# Minibinder design against small nuclear ribonucleoprotein E

Target, eukaryotic small nuclear ribonucleoprotein E: MSSKVQRIMVQPITLIFRYLQQRSPVQIWLYEQLDTRIEGQIIGFDEFMNLVLDNAAEVNTKKGTRKEVGRILLKGDNITLIQSASGSMS

Starting minibinder: QSRREIFRKQIRNVLREILRERGLDSEENFKKLDELLEEEFEKNPDGFFEPFSFIEKLLSLIESQ

Structure prediction before any mutation:
């Protein structure tokens, strides 16, 4: 039980560092907003996996709209998934 | 084994891996990393860790040698 949780904690921090090193924007899926995603660059994080994003935008995937929101804090409890925004090909 | 201790250990381990990938994994450089991390965590014990700023500071310190 506990060893599985520890592996999950290690992997998220390592993944965040790799996104930061690549200077790649990330796309973040929100727990309670399935049609809304946040894109931006991770510039900081804390021990609770709260994230500070810079140059952030709200993307509505159903309407296809994008709203720039600047620098924001995302509470770790609201984050479902973090992935590279470049995985979306145009 | 507090959440804070785990967090700080994980950051240290990832930063050591970054130094290894760049061929900068000497004992002297690991000592500089540990000292700089201790300074950072004392300055803002509850604050956000900002990797870009920290890594640039660390590499600058290593390259100035």
């Amino acid at each position: 039980m506990s060893s599985k949780v520890q592996r999950i904690m290690v992997q998220p921090i390592t993944l965040i560092f790799r996104y930061l090193q690549q200077r790649s924007p990330v796309q973040i899926w929100l727990y309670e907003q399935l049609d809304t995603r946040i894109e931006g660059q991770i510039i900081g994080f804390d021990e609770f996996m709260n994230l500070v994003l810079d140059n952030a935008a709200e993307v509505n995937t159903k309407k296809g709209t994008r709203k720039e929101v600047g620098r924001i804090l995302l509470k770790g409890d609201n984050i479902t998934l973090i992935q590279s925004a470049s995985g979306s090909m145009s | 084994q507090s959440r804070r201790e785990i967090f700080r250990k994980q950051i240290r381990n990832v930063l050591r891996e970054i130094l290894r990938e760049r061929g900068l994994d000497s004992e002297e450089n690991f000592k500089k990393l540990d000292e700089l991390l201790e300074e950072e965590f004392e300055k803002n014990p509850d604050g956000f860790f900002e990797p870009f700023s920290f890594i640039e500071k660390l590499l600058s310190l290593i390259e100035s040698q």

All structures and binding outcomes described here are computed predictions, not measurements.

## The binder's loop and its flanking helices

Trial 1 makes Phe48→Asn and Phe52→Asn in the starting design, the first incumbent. Binder Phe48, in the loop, lies against target Phe45, Asp46, Asn50, Leu51, Val52 and Leu73, while Phe52, in binder helix 3, meets target Leu20 and Arg23. Predicted affinity decreases. The variant cannot be placed reliably, probably because small amides cover these largely nonpolar patches poorly.

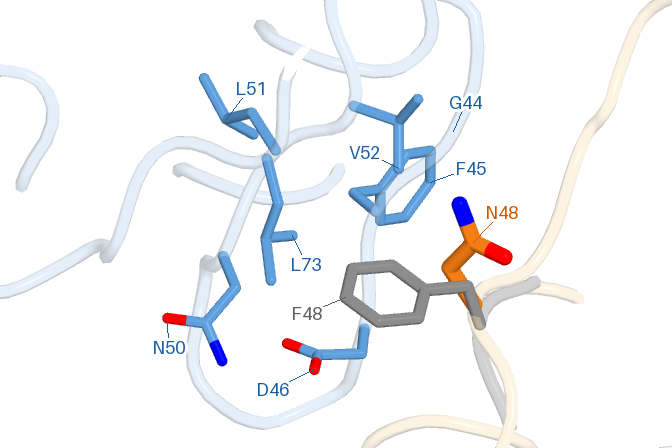
Phe48→Asn, with the old side chain in gray, the new one in orange, and target residues including Phe45, Val52 and Leu73 in blue. Throughout, dashed lines are the polar contacts of just the one model drawn; the text follows the consensus of the predictions, so the two can differ.

Trial 2 pairs Phe7→Lys in helix 1 with Gly47→Tyr in the loop. Phe7 rests on target Phe45, Asp46 and Glu47, and Gly47 grazes Asp46. The modelled interaction gets much weaker, with no dependable binding position. Either the lost ring or the added bulk in the loop could be responsible.

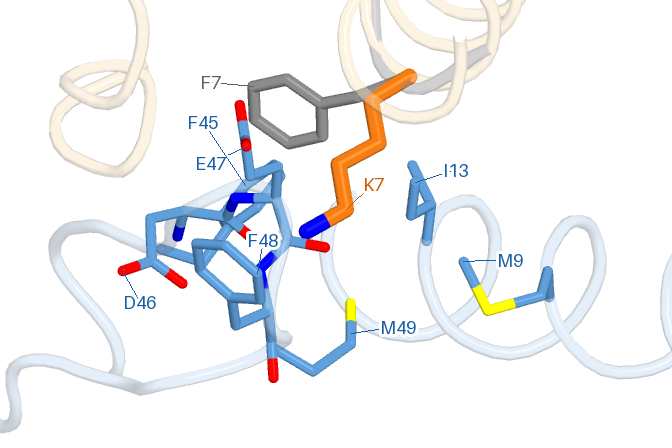
Phe7→Lys, overlaid on the incumbent's pose, near target Ile13, Phe45, Asp46 and Glu47.

Trial 3 changes the same two residues facing target Phe45 to Glu47, with Phe7→Gly and Gly47→Asn. Predicted affinity decreases sharply, and the docking is uncertain. Glycine removes the ring and tends to destabilize helices, though the loop mutation may also contribute.

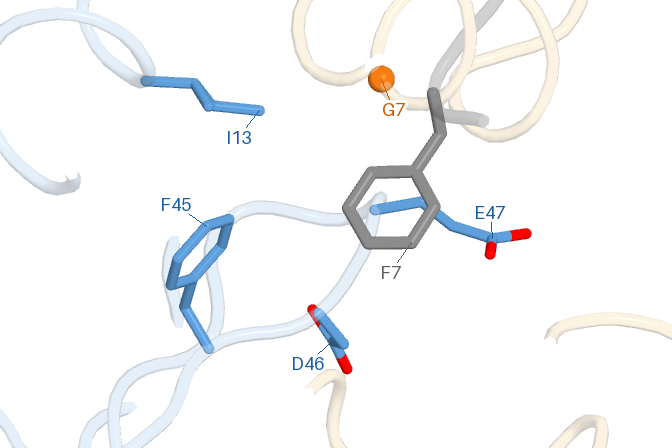
Phe7→Gly beside target Ile13, Phe45, Asp46 and Glu47.

Trial 4 combines Ile11→Tyr, Phe48→Tyr and Phe52→Val. In that order, the old residues touch target Phe17, the patch around target Phe45 and Val52, and target Leu20 and Arg23. The modelled interaction gets weaker, so the starting design remains the incumbent. No trustworthy complex emerges to show which mutation matters.

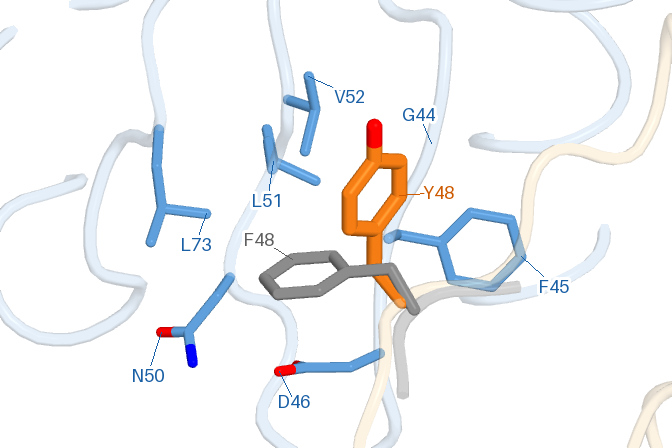
Phe48→Tyr among target Phe45, Asn50, Val52 and Leu73.

## Along the target's strands and helix

Trial 5 makes the single loop mutation Glu50→Tyr, where the glutamate only brushes target Ile43 and Gly44. Predicted affinity increases greatly, and the variant becomes the incumbent. Tyr50 lies against target Ile43, Gly44 and Val52. A broad ring probably suits this nonpolar strand surface better than a carboxylate does, especially where glycine leaves room for a close approach.

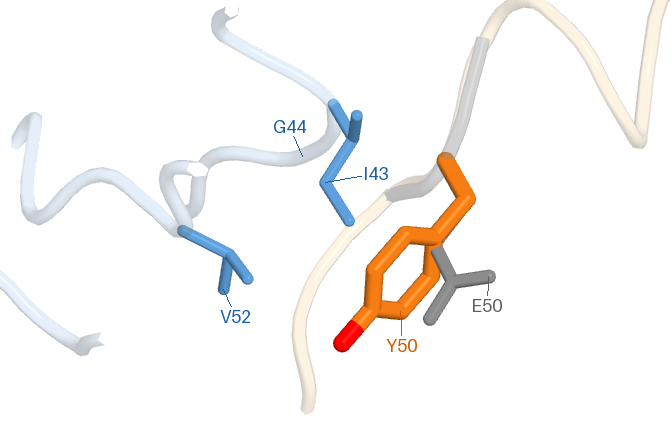
Glu50→Tyr over target Ile43, Gly44 and Val52.

Trial 6 introduces Leu15→Met, Tyr50→Met and Glu56→Gln. Leu15 in helix 1 skims target Phe17, Tyr50 covers the strand patch, and Glu56 in helix 3 has no lasting target contact. The modelled interaction gets much weaker. Met15 settles against Phe17, but Met50 reaches only target Ile43 and Gly44. Losing the ring and its contact with Val52 is a plausible cause, although it is not isolated here.

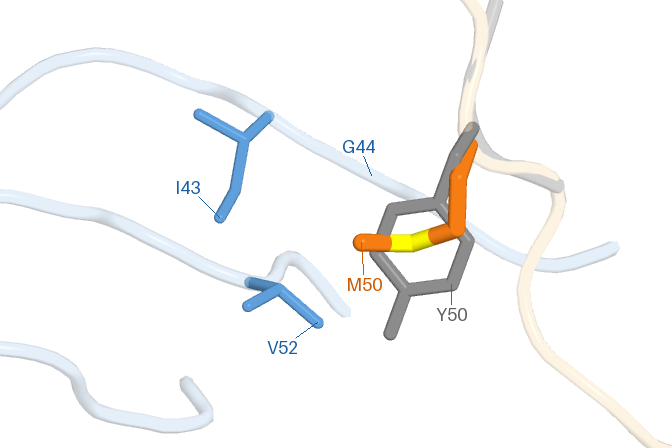
Tyr50→Met facing target Ile43, Gly44 and Val52.

Trial 7 makes Gln10→Asp and Glu17→Gln in helix 1, and Phe49→Ile in the loop. Gln10 touches target Ile13, and binder Glu17 has no stable partner. Phe49 leans on target Phe17 and forms a backbone hydrogen bond with target Phe45. There is a large decrease in predicted affinity. Asp10 still meets Ile13, and Ile49 keeps the hydrogen bond but loses Phe17. That loss may matter, as may aspartate's poor fit in a helix.

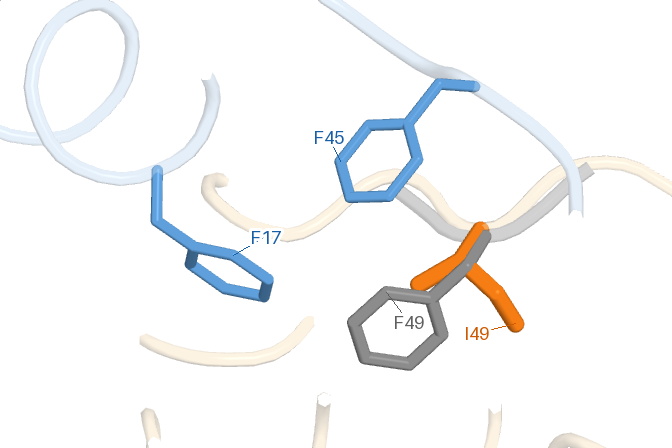
Phe49→Ile with target Phe17 and Phe45.

Trial 8 brings together Phe7→Pro, Glu17→Asp and Phe52→Leu. In the incumbent, Phe7 touches target Ile13 and the stretch from Phe45 to Glu47, binder Glu17 makes no regular contact, and Phe52 meets target Arg23. The modelled interaction becomes far weaker, and the binder finds no reliable placement. Proline is a likely contributor, since it removes the aromatic ring and interrupts helical hydrogen bonding.

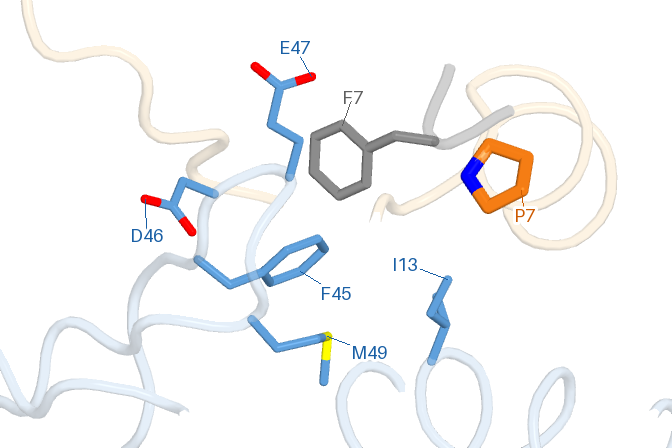
Phe7→Pro near target Ile13, Phe45, Glu47 and Met49.

Trial 9 tests Val14→Ile, at a helix 1 position that touches target Phe17. Predicted affinity is essentially unchanged, and the incumbent keeps valine. The longer side chain reaches target Ile13 as well, so an added contact need not bring a gain.

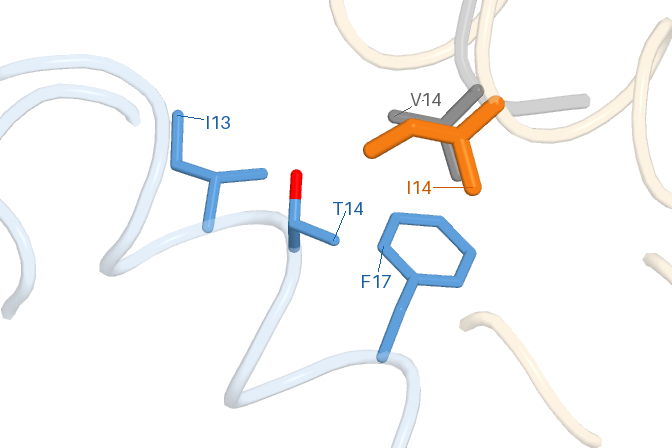
Val14→Ile beside target Ile13, Thr14 and Phe17.

Trial 10 makes Phe48→Ile and Phe52→Met. The first ring covers the patch around target Phe45, Val52 and Leu73, and the second touches target Arg23. The modelled interaction gets stronger, and both mutations enter the incumbent. Ile48 gains target Gly44, gives up Leu51 and Leu73, and keeps Phe45, Asp46, Asn50 and Val52. Met52 only grazes target Leu20 and Gln21. These contacts do not clearly explain the gain, but they suggest that nonpolar side chains can serve here without being aromatic.

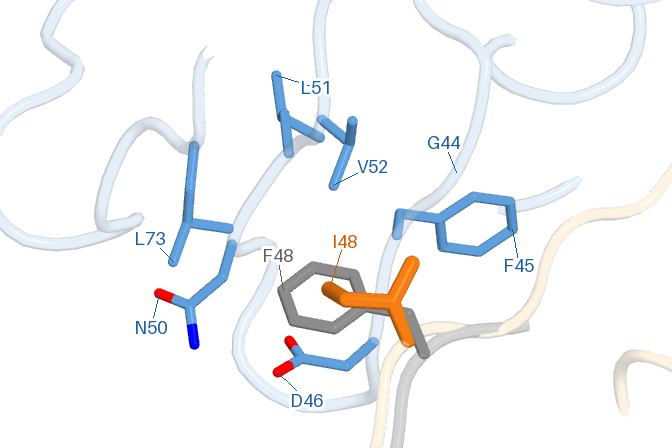
Phe48→Ile among target Gly44, Phe45, Asn50, Val52 and Leu73.

## Binder helix 1, from target Glu47 to Phe17

Trial 11 makes Phe7→Thr alone, replacing the ring that spans target Ile13, Phe45, Asp46 and Glu47. Predicted affinity decreases. Threonine retains only Glu47, and new contacts from binder Ile11 and Phe49 to target Phe45 do not make up the difference. The position seems to need a large nonpolar group to bridge the target's helix and strand.

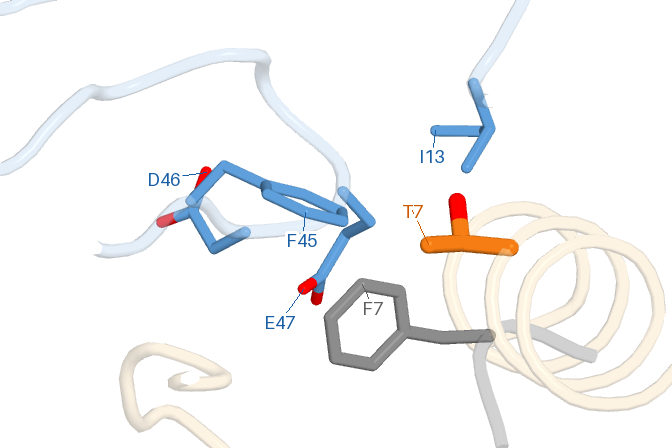
Phe7→Thr facing target Ile13, Phe45, Asp46 and Glu47.

In trial 12, Arg4→His replaces a residue that lies along target Glu47 and forms a salt bridge with it. The result is a weaker modelled interaction. His4 still touches Glu47 and hydrogen bonds to it, but the salt bridge goes, as does binder Arg3's contact with that glutamate. Histidine, shorter and mostly neutral, is probably a poorer partner for the carboxylate.

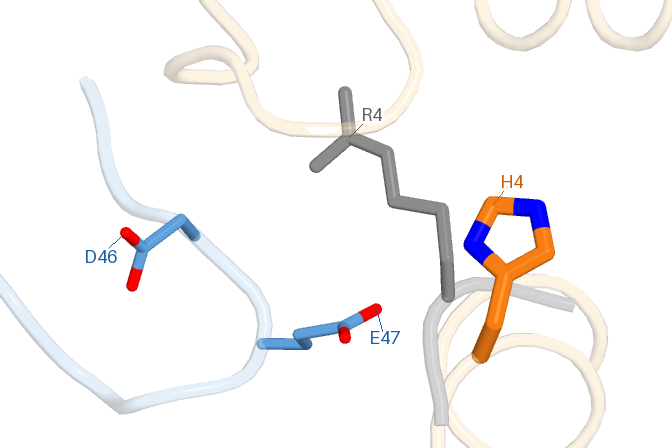
Arg4→His next to target Asp46 and Glu47.

Trial 13 makes Ile11→Lys, where the isoleucine sits against target Phe17. Predicted affinity decreases steeply. Lys11 hardly reaches target Ile13, and binder Arg4 no longer lies closely against target Glu47. A charge in this nonpolar region is probably costly to bury and may unsettle the helix's fit.

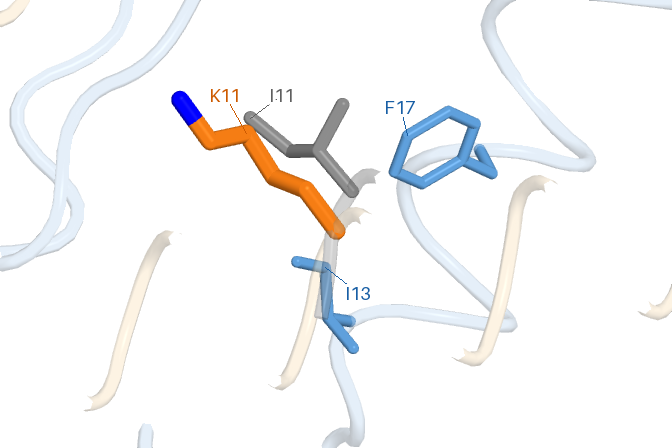
Ile11→Lys with target Ile13 and Phe17.

## Across the helix 1 face and the loop

Trial 14 pairs Phe7→Asp with Tyr50→Phe. Phe7 bridges target Ile13 and Phe45 to Glu47, while Tyr50 covers target Ile43, Gly44 and Val52. The modelled interaction gets far weaker. Phe50 keeps the tyrosine's contacts, but Asp7 holds none, the binder shifts, and its Arg3 leaves target Glu47 and Phe48. Aspartate is the likelier cause, since it trades a ring for a negative charge near target Asp46 and Glu47. The effect of Phe50 alone is unknown.

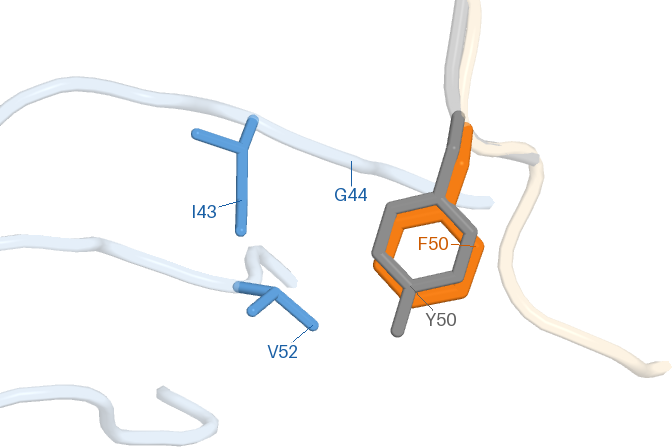
Tyr50→Phe over target Ile43, Gly44 and Val52.

Trial 15 introduces Arg3→Lys, Arg4→Tyr and Val14→Tyr. Arg3 touches target Glu47 and Phe48, Arg4 makes the salt bridge, and Val14 meets target Phe17. A large decrease in predicted affinity follows. Lys3 and Tyr4 merely skim Glu47. Tyr14 keeps Phe17 and hydrogen bonds to target Gln21, while binder Ile18 loses Phe17. The loosened hold on Glu47 fits trial 12, though the bulk of Tyr14 may also count.

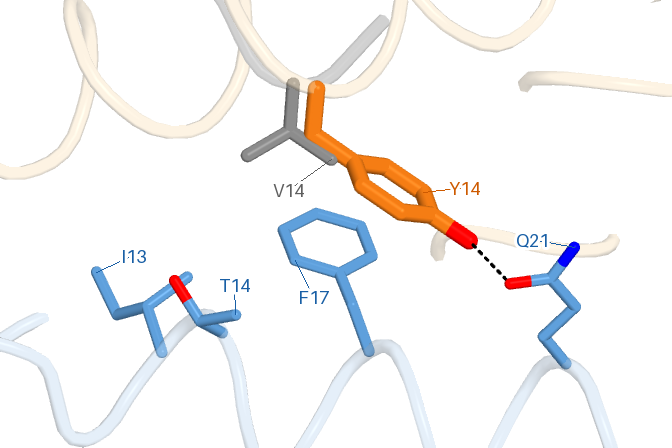
Val14→Tyr near target Ile13, Thr14, Phe17 and Gln21.

Trial 16 makes Tyr50→Glu, restoring the starting residue where the ring covers target Ile43, Gly44 and Val52. The modelled interaction weakens. Glutamate makes only glancing contact with Ile43 and Gly44, which mirrors trial 5 and supports the value of covering this patch.

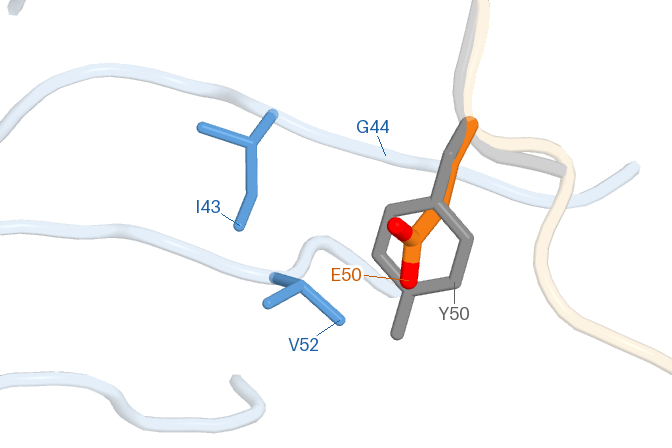
Tyr50→Glu beside target Ile43, Gly44 and Val52.

Trial 17 combines Gln10→Arg and Ile48→Arg. Gln10 touches target Ile13, and Ile48 fits against target Gly44, Phe45, Asp46, Asn50 and Val52. Predicted affinity decreases greatly. Arg10 keeps Ile13, but Arg48 touches only target Leu73, and binder Arg4 loses its close fit against target Glu47. A long, charged side chain at position 48 probably cannot fill the site as isoleucine does, although Arg10 may share the blame.

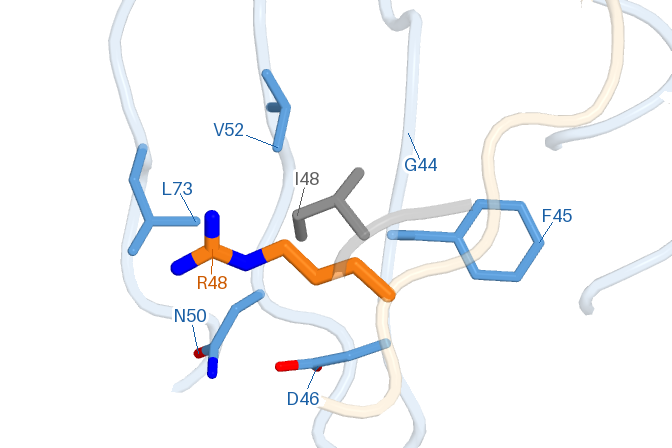
Ile48→Arg among target Phe45, Asp46, Val52 and Leu73.

Trial 18 applies Val14→Ile, Ile18→Val and Glu42→Arg to the incumbent, still the design from trial 10. Val14 touches target Phe17, Ile18 touches target Phe17 and Gln21, and Glu42 in binder helix 2 has no persistent target contact. The modelled interaction gets stronger, and all three mutations are kept. Ile14 adds target Ile13, Val18 keeps only Phe17, and Arg42 remains without a steady partner. Binder Ile11 gains target Phe45, and binder Ile55 gains target Phe17. Since Val14→Ile alone is neutral in trial 9, the gain may come from joint repacking around Phe17, though an indirect effect of Arg42 is also possible.

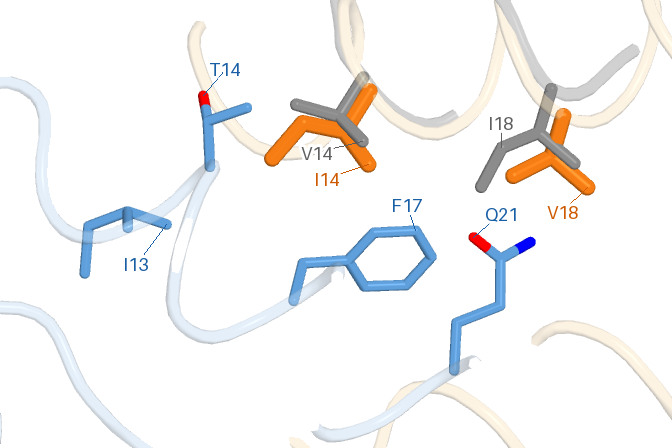
Val14→Ile and Ile18→Val with target Ile13, Thr14, Phe17 and Gln21.

## The whole interface

The best design overall comes from trial 18 and carries Val14→Ile, Ile18→Val, Glu42→Arg, Phe48→Ile, Glu50→Tyr and Phe52→Met. Its predicted affinity is far higher than the starting design's, and its interface is modelled with confidence.

Final minibinder: QSRREIFRKQIRNILREVLRERGLDSEENFKKLDELLEEEFRKNPDGIFYPMSFIEKLLSLIESQ

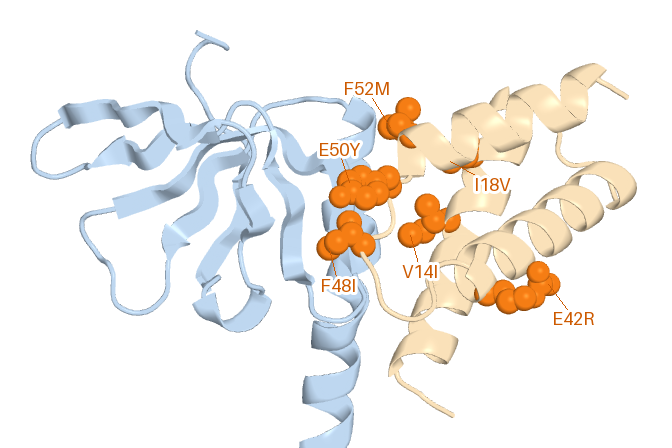
The final complex, with the target in pale blue, the binder in pale orange and side chains that differ from the start as orange spheres.

The predictions favor a mostly nonpolar binding face with positive charge at one end. Along the target's strands, they favor a ring such as tyrosine at binder position 50, covering target Ile43, Gly44 and Val52, and a hydrophobic side chain such as isoleucine at 48. Between them, binder Phe49 makes a backbone hydrogen bond to target Phe45.

On binder helix 1, the preferred residues are phenylalanine at 7, a nonpolar side chain at 11, and arginine at 4 for the salt bridge to target Glu47, with Arg3 alongside. Binder Ile14, Val18, Pro51 and Ile55 surround target Phe17, and binder Met52 meets target Leu20, although their separate contributions are unresolved.

The predictions disfavor lysine at 11, glutamate at 50, loss of the arginine at 4, and small or charged residues at 7. Asparagine or arginine at 48 and methionine at 50 also appear in variants with lower predicted affinity, though only together with other mutations.